# Reading an Acidic Surface Around One Tryptophan

Start with a tryptophan. It sits in a loop a few residues from the target's N-terminus, a broad greasy surface ringed by aspartates and glutamates. A binder here has two jobs at once: cover the aromatic ring and answer the negative charge. The target is a DUF4259 domain-containing protein from the bacterium Planctomycetes bacterium Pan216, and the binder is an 85-residue minibinder.

Target sequence: MGTWGVENFENDDALDWVLDLEKAKDESVLVEAFDQFEKGDEEDPAGAGDCALAAAEVVAALKGNPPEDCPEEVSTWIKGRPAPPTAIVEQARRVTQQILEKSETRDLWAESEYFDAWQKTIGDLLQRLE

Starting binder: SLSEEEVKRRLYALRDELIAEMKVLMARLKGQGASKKAQKKAFKALLGKYRPEFLAIAAQWPGSRKELMEVVRQIKRAFYDVLDQ

The tryptophan is the target's Trp4. In the starting model, binder residues Leu55, Ala58, Met69 and Val72 lie against it, while binder Arg51, Arg65, Arg73, Lys76 and Arg77 pair with target acids. Helices 2 and 3 of the binder do most of this work.

Each round tests one or more swaps on the incumbent, the best design so far. Structures and changes in binding alike are computed here; nothing has been measured. Try guessing each outcome from the heading before reading on.

## 1. Tyr80Leu

The complex formed by the target and the binder bearing Tyr80Leu is likely looser than with the incumbent, which stays. In the incumbent, Tyr80 on helix 3 rests against the target's Asp16 and Leu19. The model cannot place the leucine version reliably, so its new contacts are unknown. One inference is that leucine still suits target Leu19 but offers nothing polar to target Asp16.

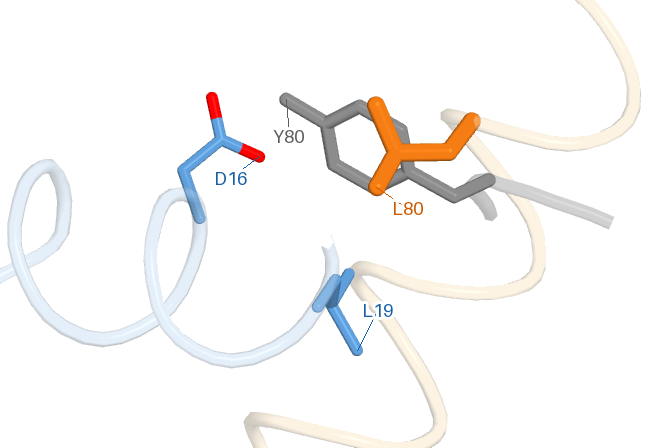
Close-up of Tyr80Leu near target Asp16 and Leu19, with the old side chain in gray, the new one in orange and the target's residues in blue. Only one of the repeated predictions is pictured each time, with dashes for its possible hydrogen bonds; only those that persist from model to model count as bonds in the text.

## 2. Arg51Pro + Lys66Arg + Gln74Glu

Bottom line on Arg51Pro + Lys66Arg + Gln74Glu: poorer predicted binding, and the incumbent stands. Arg51, on helix 2, forms a salt bridge with target Asp12; Lys66, on helix 3, lies along target Asp69; Gln74 has no steady partner. The variant's pose is uncertain. Losing the positive charge at 51 may contribute, since proline cannot pair with an aspartate, but the three swaps are not separated.

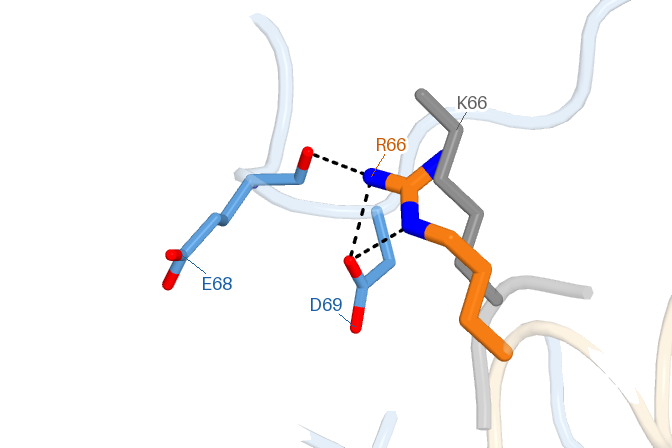
Close-up of Lys66Arg near target Glu68 and Asp69.

## 3. Met69Gln

Swap in Met69Gln and the binder ends up, by prediction, a weaker one, so Met69 is kept. This helix 3 methionine touches target Trp4, Glu10 and Leu15, placing it at the greasy heart of the site. No trustworthy placement emerges for the glutamine. Its length is similar, but its polar end is probably a poor match for target Trp4 and Leu15.

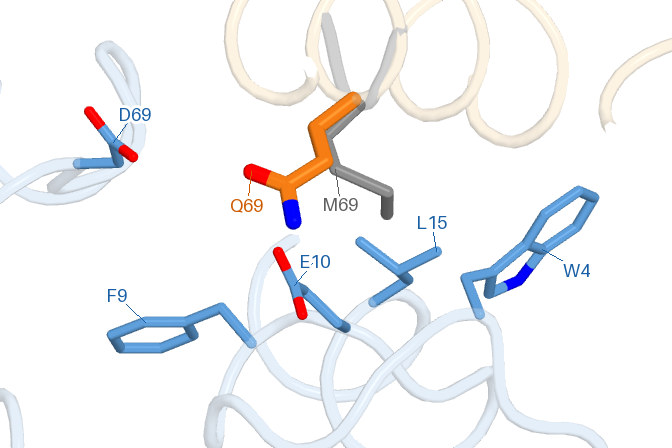
Close-up of Met69Gln, the variant laid onto the earlier design's pose, near target Trp4, Phe9, Glu10, Leu15 and Asp69.

## 4. Arg51His + Leu55Arg + Arg65Tyr

With Arg51His + Leu55Arg + Arg65Tyr applied, binding to the target is presumably reduced, and none of the three is carried forward. Before the swaps, Arg51 pairs with target Asp12, Leu55 covers part of target Trp4, and Arg65 both hydrogen-bonds to the backbone of target Trp4 and forms a salt bridge with target Glu10. The new pose is not dependable. Tyrosine cannot replace the charge pairing at 65, a plausible part of the loss, though the round cannot apportion blame.

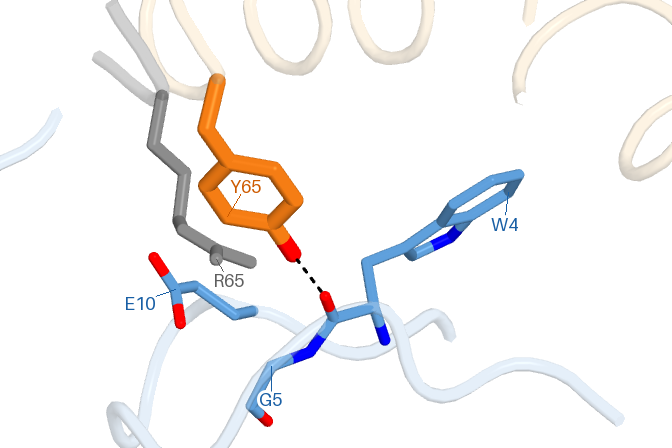
Close-up of Arg65Tyr near target Trp4, Gly5 and Glu10.

## 5. Lys66Arg + Arg73Gln + Asp84Thr

So here's the deal with the Lys66Arg + Arg73Gln + Asp84Thr variant: it is predicted to bind the target worse, and the incumbent remains. Arg73 starts with a salt bridge to target Glu73 and contact with target Leu15 and Pro71. Asp84 pairs with target Lys23, and Lys66 lies by target Asp69. The replacements have no clear modelled position. Lys66Arg preserves charge, whereas the other two swaps remove it, so lost pairing is a reasonable, unproven suspect.

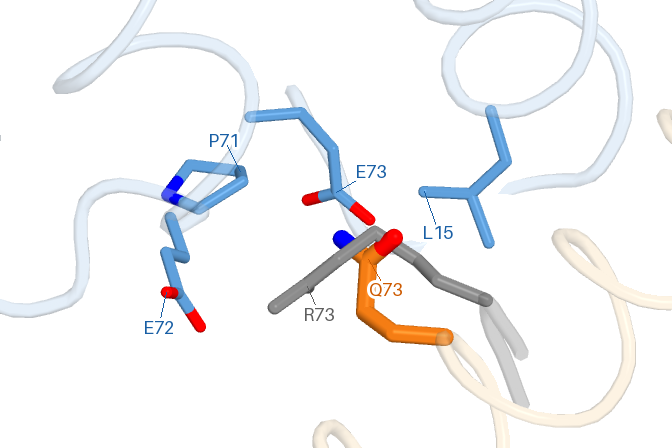
Close-up of Arg73Gln near target Leu15, Pro71, Glu72 and Glu73.

## 6. Met69Ile

The complex bearing Met69Ile is likely looser than with the incumbent, so methionine stays at 69. The old side chain reaches target Trp4, Glu10 and Leu15; the new one cannot be placed with confidence. Isoleucine is also greasy, so polarity cannot be the explanation here. Its shorter, branched shape may simply fill the space less well than methionine's long, flexible chain.

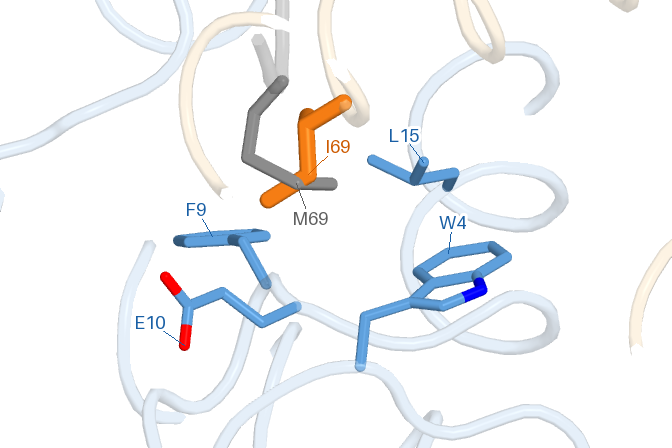
Close-up of Met69Ile near target Trp4, Phe9, Glu10 and Leu15.

## 7. Lys76His

Bottom line on Lys76His: much improved predicted binding, and this design becomes the new incumbent. Lys76, on helix 3, makes salt bridges with target Asp12 and Asp16 and lies against target Leu15. His76 hydrogen-bonds to target Asp12 and touches both Asp12 and Leu15. Elsewhere, binder Lys37 now pairs with target Glu43 and binder Lys44 with target Asp13, while Arg65 loses its packing against target Glu10 and Met69 its contact with target Leu15. The gain may come largely from those new charge pairs, because at position 76 itself two salt bridges are given up.

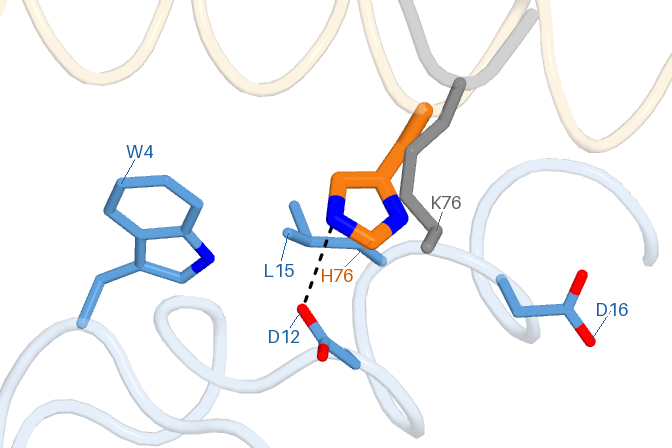
Close-up of Lys76His near target Trp4, Asp12, Leu15 and Asp16.

## 8. His76Arg

Swap in His76Arg and the binder ends up far weaker, according to the prediction; His76 stays. Locally this looks surprising. Arg76 forms salt bridges with target Asp12 and Asp16 and still touches target Leu15, and binder Tyr80 gains a hydrogen bond to target Asp16. Yet the Lys37 pairing with target Glu43 and the Lys44 pairing with target Asp13 both vanish. That distant loss may outweigh the local gain; the contacts at 76 alone don't account for the result.

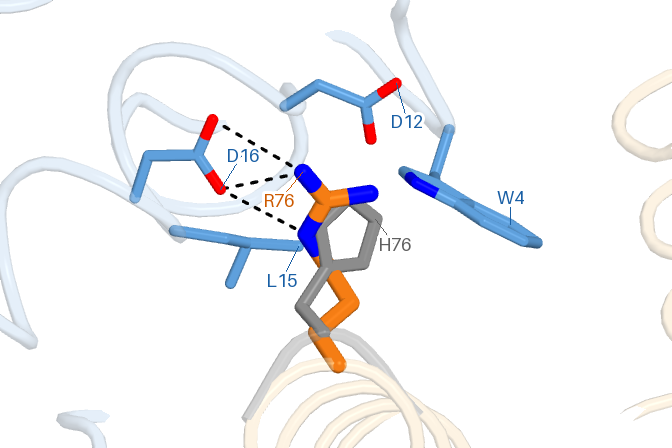
Close-up of His76Arg near target Trp4, Asp12, Leu15 and Asp16.

## 9. Lys40Glu + Lys44Arg + Met69Val

With Lys40Glu + Lys44Arg + Met69Val applied, binding is presumably reduced, and by a wide margin. The incumbent is unchanged. Its Lys44 pairs with target Asp13 and Asp44, its Met69 covers target Trp4 and Glu10, and its Lys40 has no steady contact. The variant's interface cannot be read reliably. Glu40 brings negative charge towards an already negative surface, a likely handicap, but it cannot be separated from the other two swaps.

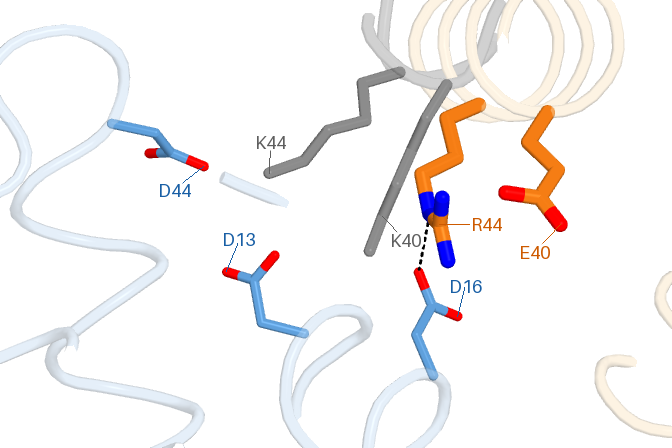
Close-up of Lys44Arg and Lys40Glu near target Asp13, Asp16 and Asp44.

## 10. Arg51Tyr + Arg65Ser + His76Arg

So here's the deal with the Arg51Tyr + Arg65Ser + His76Arg variant: it is predicted to bind the target far worse, and the incumbent holds. Arg51 touches target Gly2 and Trp4 and pairs with target Asp12. Arg65 holds the backbone of target Trp4 and pairs with target Glu10, while His76 hydrogen-bonds to target Asp12. No clear pose replaces these contacts. His76Arg alone already carries a large predicted penalty, so the extra cost of losing two arginines cannot be judged.

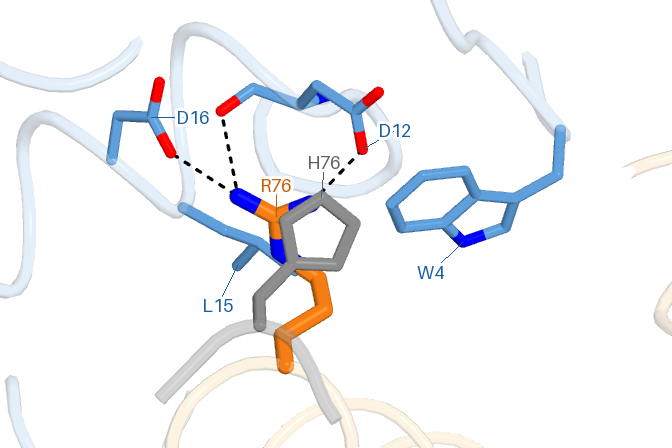
Close-up of His76Arg near target Trp4, Asp12, Leu15 and Asp16.

## 11. Trp61Phe + Ala78Glu + Tyr80Arg

The complex bearing Trp61Phe + Ala78Glu + Tyr80Arg is likely tighter than with the incumbent, and all three swaps are carried forward. Positions 61, in a loop, and 78, on helix 3, lack steady target contacts before and after. Tyr80 touches target Leu19, Asp20 and Lys23 and hydrogen-bonds to Asp20; Arg80 instead forms a salt bridge with target Asp16. The whole pose shifts. Binder Lys44 and Leu47 reach target Met1, and Arg51 trades target Gly2, Trp4 and Asp12 for Thr3. A positive charge facing target Asp16 is a sensible partial reason, but the credit belongs to the set.

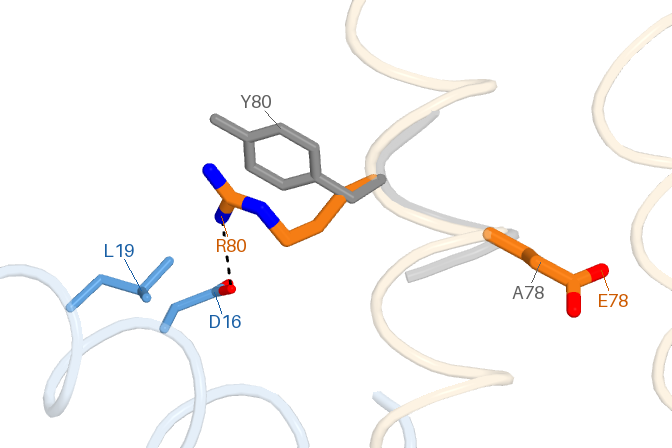
Close-up of Tyr80Arg and Ala78Glu near target Asp16 and Leu19, with the old binder laid onto the new pose.

## 12. Gly48Asp + Pro52Ala + Val72Ile

Bottom line on Gly48Asp + Pro52Ala + Val72Ile: much poorer predicted binding, so the incumbent stays. Gly48 only grazes target Met1, and Asp48 loses even that; position 52 has no steady contact either way. Ile72 still covers target Trp4, just as Val72 does. The pose moves, however, and binder Leu47 leaves target Met1 while Arg51 and Leu55 leave target Thr3. Weaker cover of the target's N-terminal loop may explain the drop, without identifying the swap responsible.

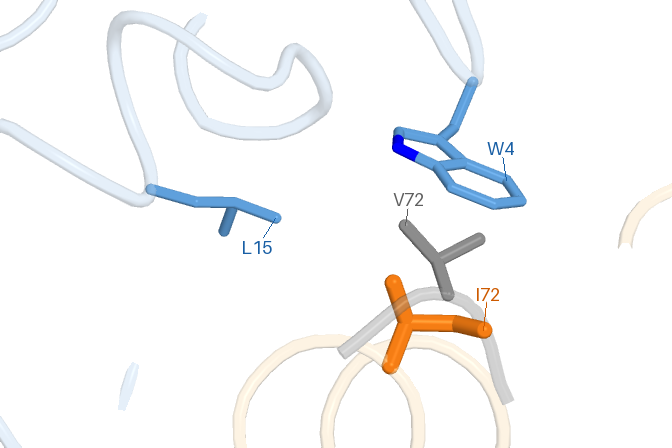
Close-up of Val72Ile near target Trp4 and Leu15.

## 13. Ala13Asn

Swap in Ala13Asn and the binder ends up binding about as well as the incumbent, by prediction; Ala13 is retained. The position lies on helix 1, and neither side chain has a steady target contact. With no partner to gain or lose, a flat result is unsurprising.

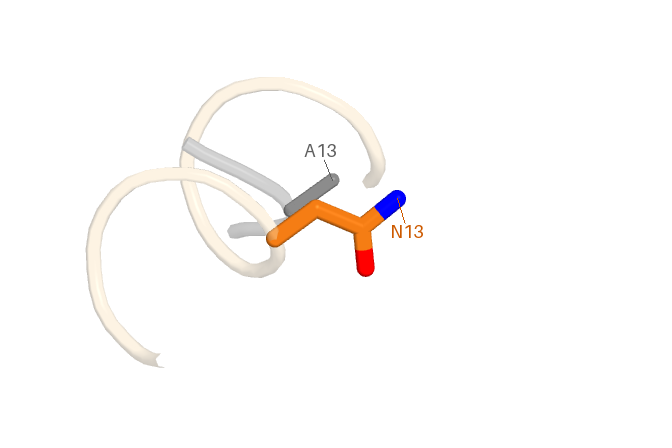
Close-up of Ala13Asn, with no target residue close enough to be drawn.

## 14. Arg80Ile

With Arg80Ile applied, binding to the target is presumably reduced, and Arg80 remains. The arginine makes a salt bridge with target Asp16; the isoleucine merely brushes that residue. As a single swap, this isolates the side chain. An uncharged, greasy group probably cannot repay the lost charge pairing.

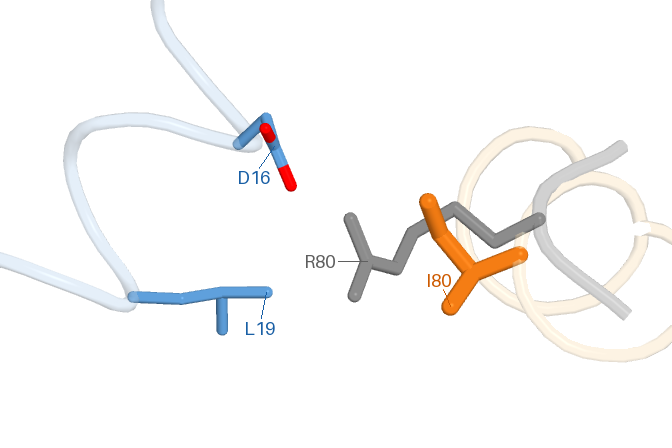
Close-up of Arg80Ile near target Asp16 and Leu19.

## 15. Ala59Val + Arg65Tyr + Arg80Asn

So here's the deal with the Ala59Val + Arg65Tyr + Arg80Asn variant: it is predicted to bind the target far worse, and the incumbent is kept. Val59 still sits against target Tyr114, as Ala59 does. Tyr65 touches target Glu10 and Asp69 but gives up both the hydrogen bond to the backbone of target Trp4 and the salt bridge to target Glu10. Asn80 has only a marginal contact with target Asp16. Met69 also leaves target Glu10, and Phe79 leaves target Trp4. Two lost charge pairs are the likeliest common thread, though their shares are unknown.

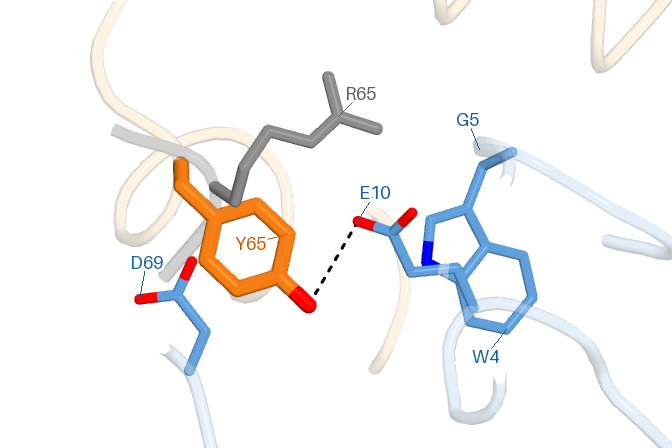
Close-up of Arg65Tyr near target Trp4, Gly5, Glu10 and Asp69.

## 16. Ala56Ser + Val72Leu + His76Glu

The complex bearing Ala56Ser + Val72Leu + His76Glu is likely much looser than with the incumbent, which stands. Ala56 loses a faint contact with target Tyr114, and Leu72 still covers target Trp4. His76 hydrogen-bonds to target Asp12 and Asp16; Glu76 places a negative charge beside those same two acids. Repulsion there is a natural suspect, though the swaps arrive together.

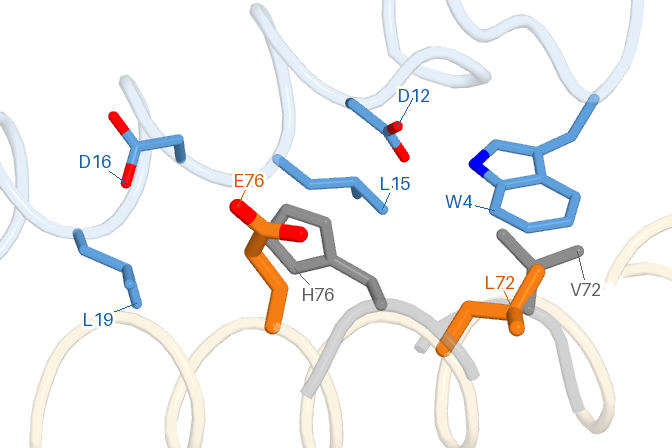
Close-up of His76Glu and Val72Leu near target Trp4, Asp12, Leu15, Asp16 and Leu19.

## What this target wants from a binder

The best design overall is the one that emerges from round 11. It carries Lys76His, Trp61Phe, Ala78Glu and Tyr80Arg, and is predicted to bind far better than the start.

Final binder: SLSEEEVKRRLYALRDELIAEMKVLMARLKGQGASKKAQKKAFKALLGKYRPEFLAIAAQFPGSRKELMEVVRQIHREFRDVLDQ

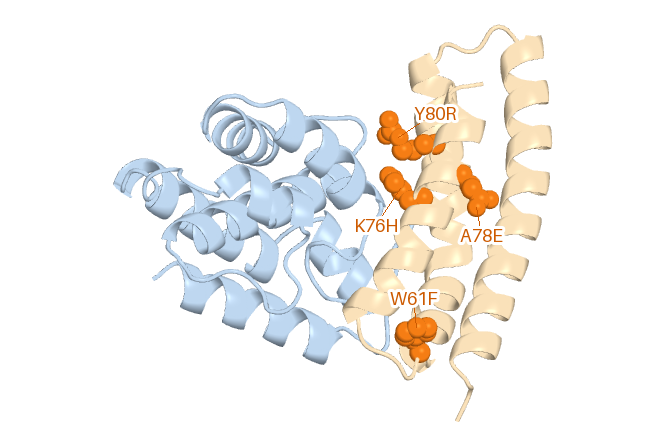
The whole final complex, with the target in pale blue, the binder in pale orange and the side chains that differ from the start as orange spheres.

The predictions favor a greasy cover over target Trp4, supplied by binder Leu11, Phe54, Leu55, Ala58, Val72, Ile75 and Phe79. Nearby, Met69 is best left alone: glutamine and isoleucine each lose ground as single swaps. Val72 is less clear, because isoleucine and leucine keep the Trp4 contact but appear only in losing combinations.

Around that core, the target's acids favor positive or hydrogen-bonding partners. Lys37 answers target Glu43, Lys44 answers Asp13 and Asp44, and Arg65 answers Glu10 while holding the Trp4 backbone. Replacements at 65 always fare worse, but always in company. Arg80 suits target Asp16 better than isoleucine does, while its advantage over tyrosine is untested in isolation. Arg51 finally serves target Thr3 rather than Asp12, a reminder that roles move with the pose.

Position 76 is the subtlest. Histidine is strongly favored over lysine and arginine, so more charge is not automatically better. Avoid adding negative charge near these acids, with the caution that Glu40 and Glu76 were tested only alongside other swaps. Above all, judge a swap by the whole interface, not just by the contact it makes itself.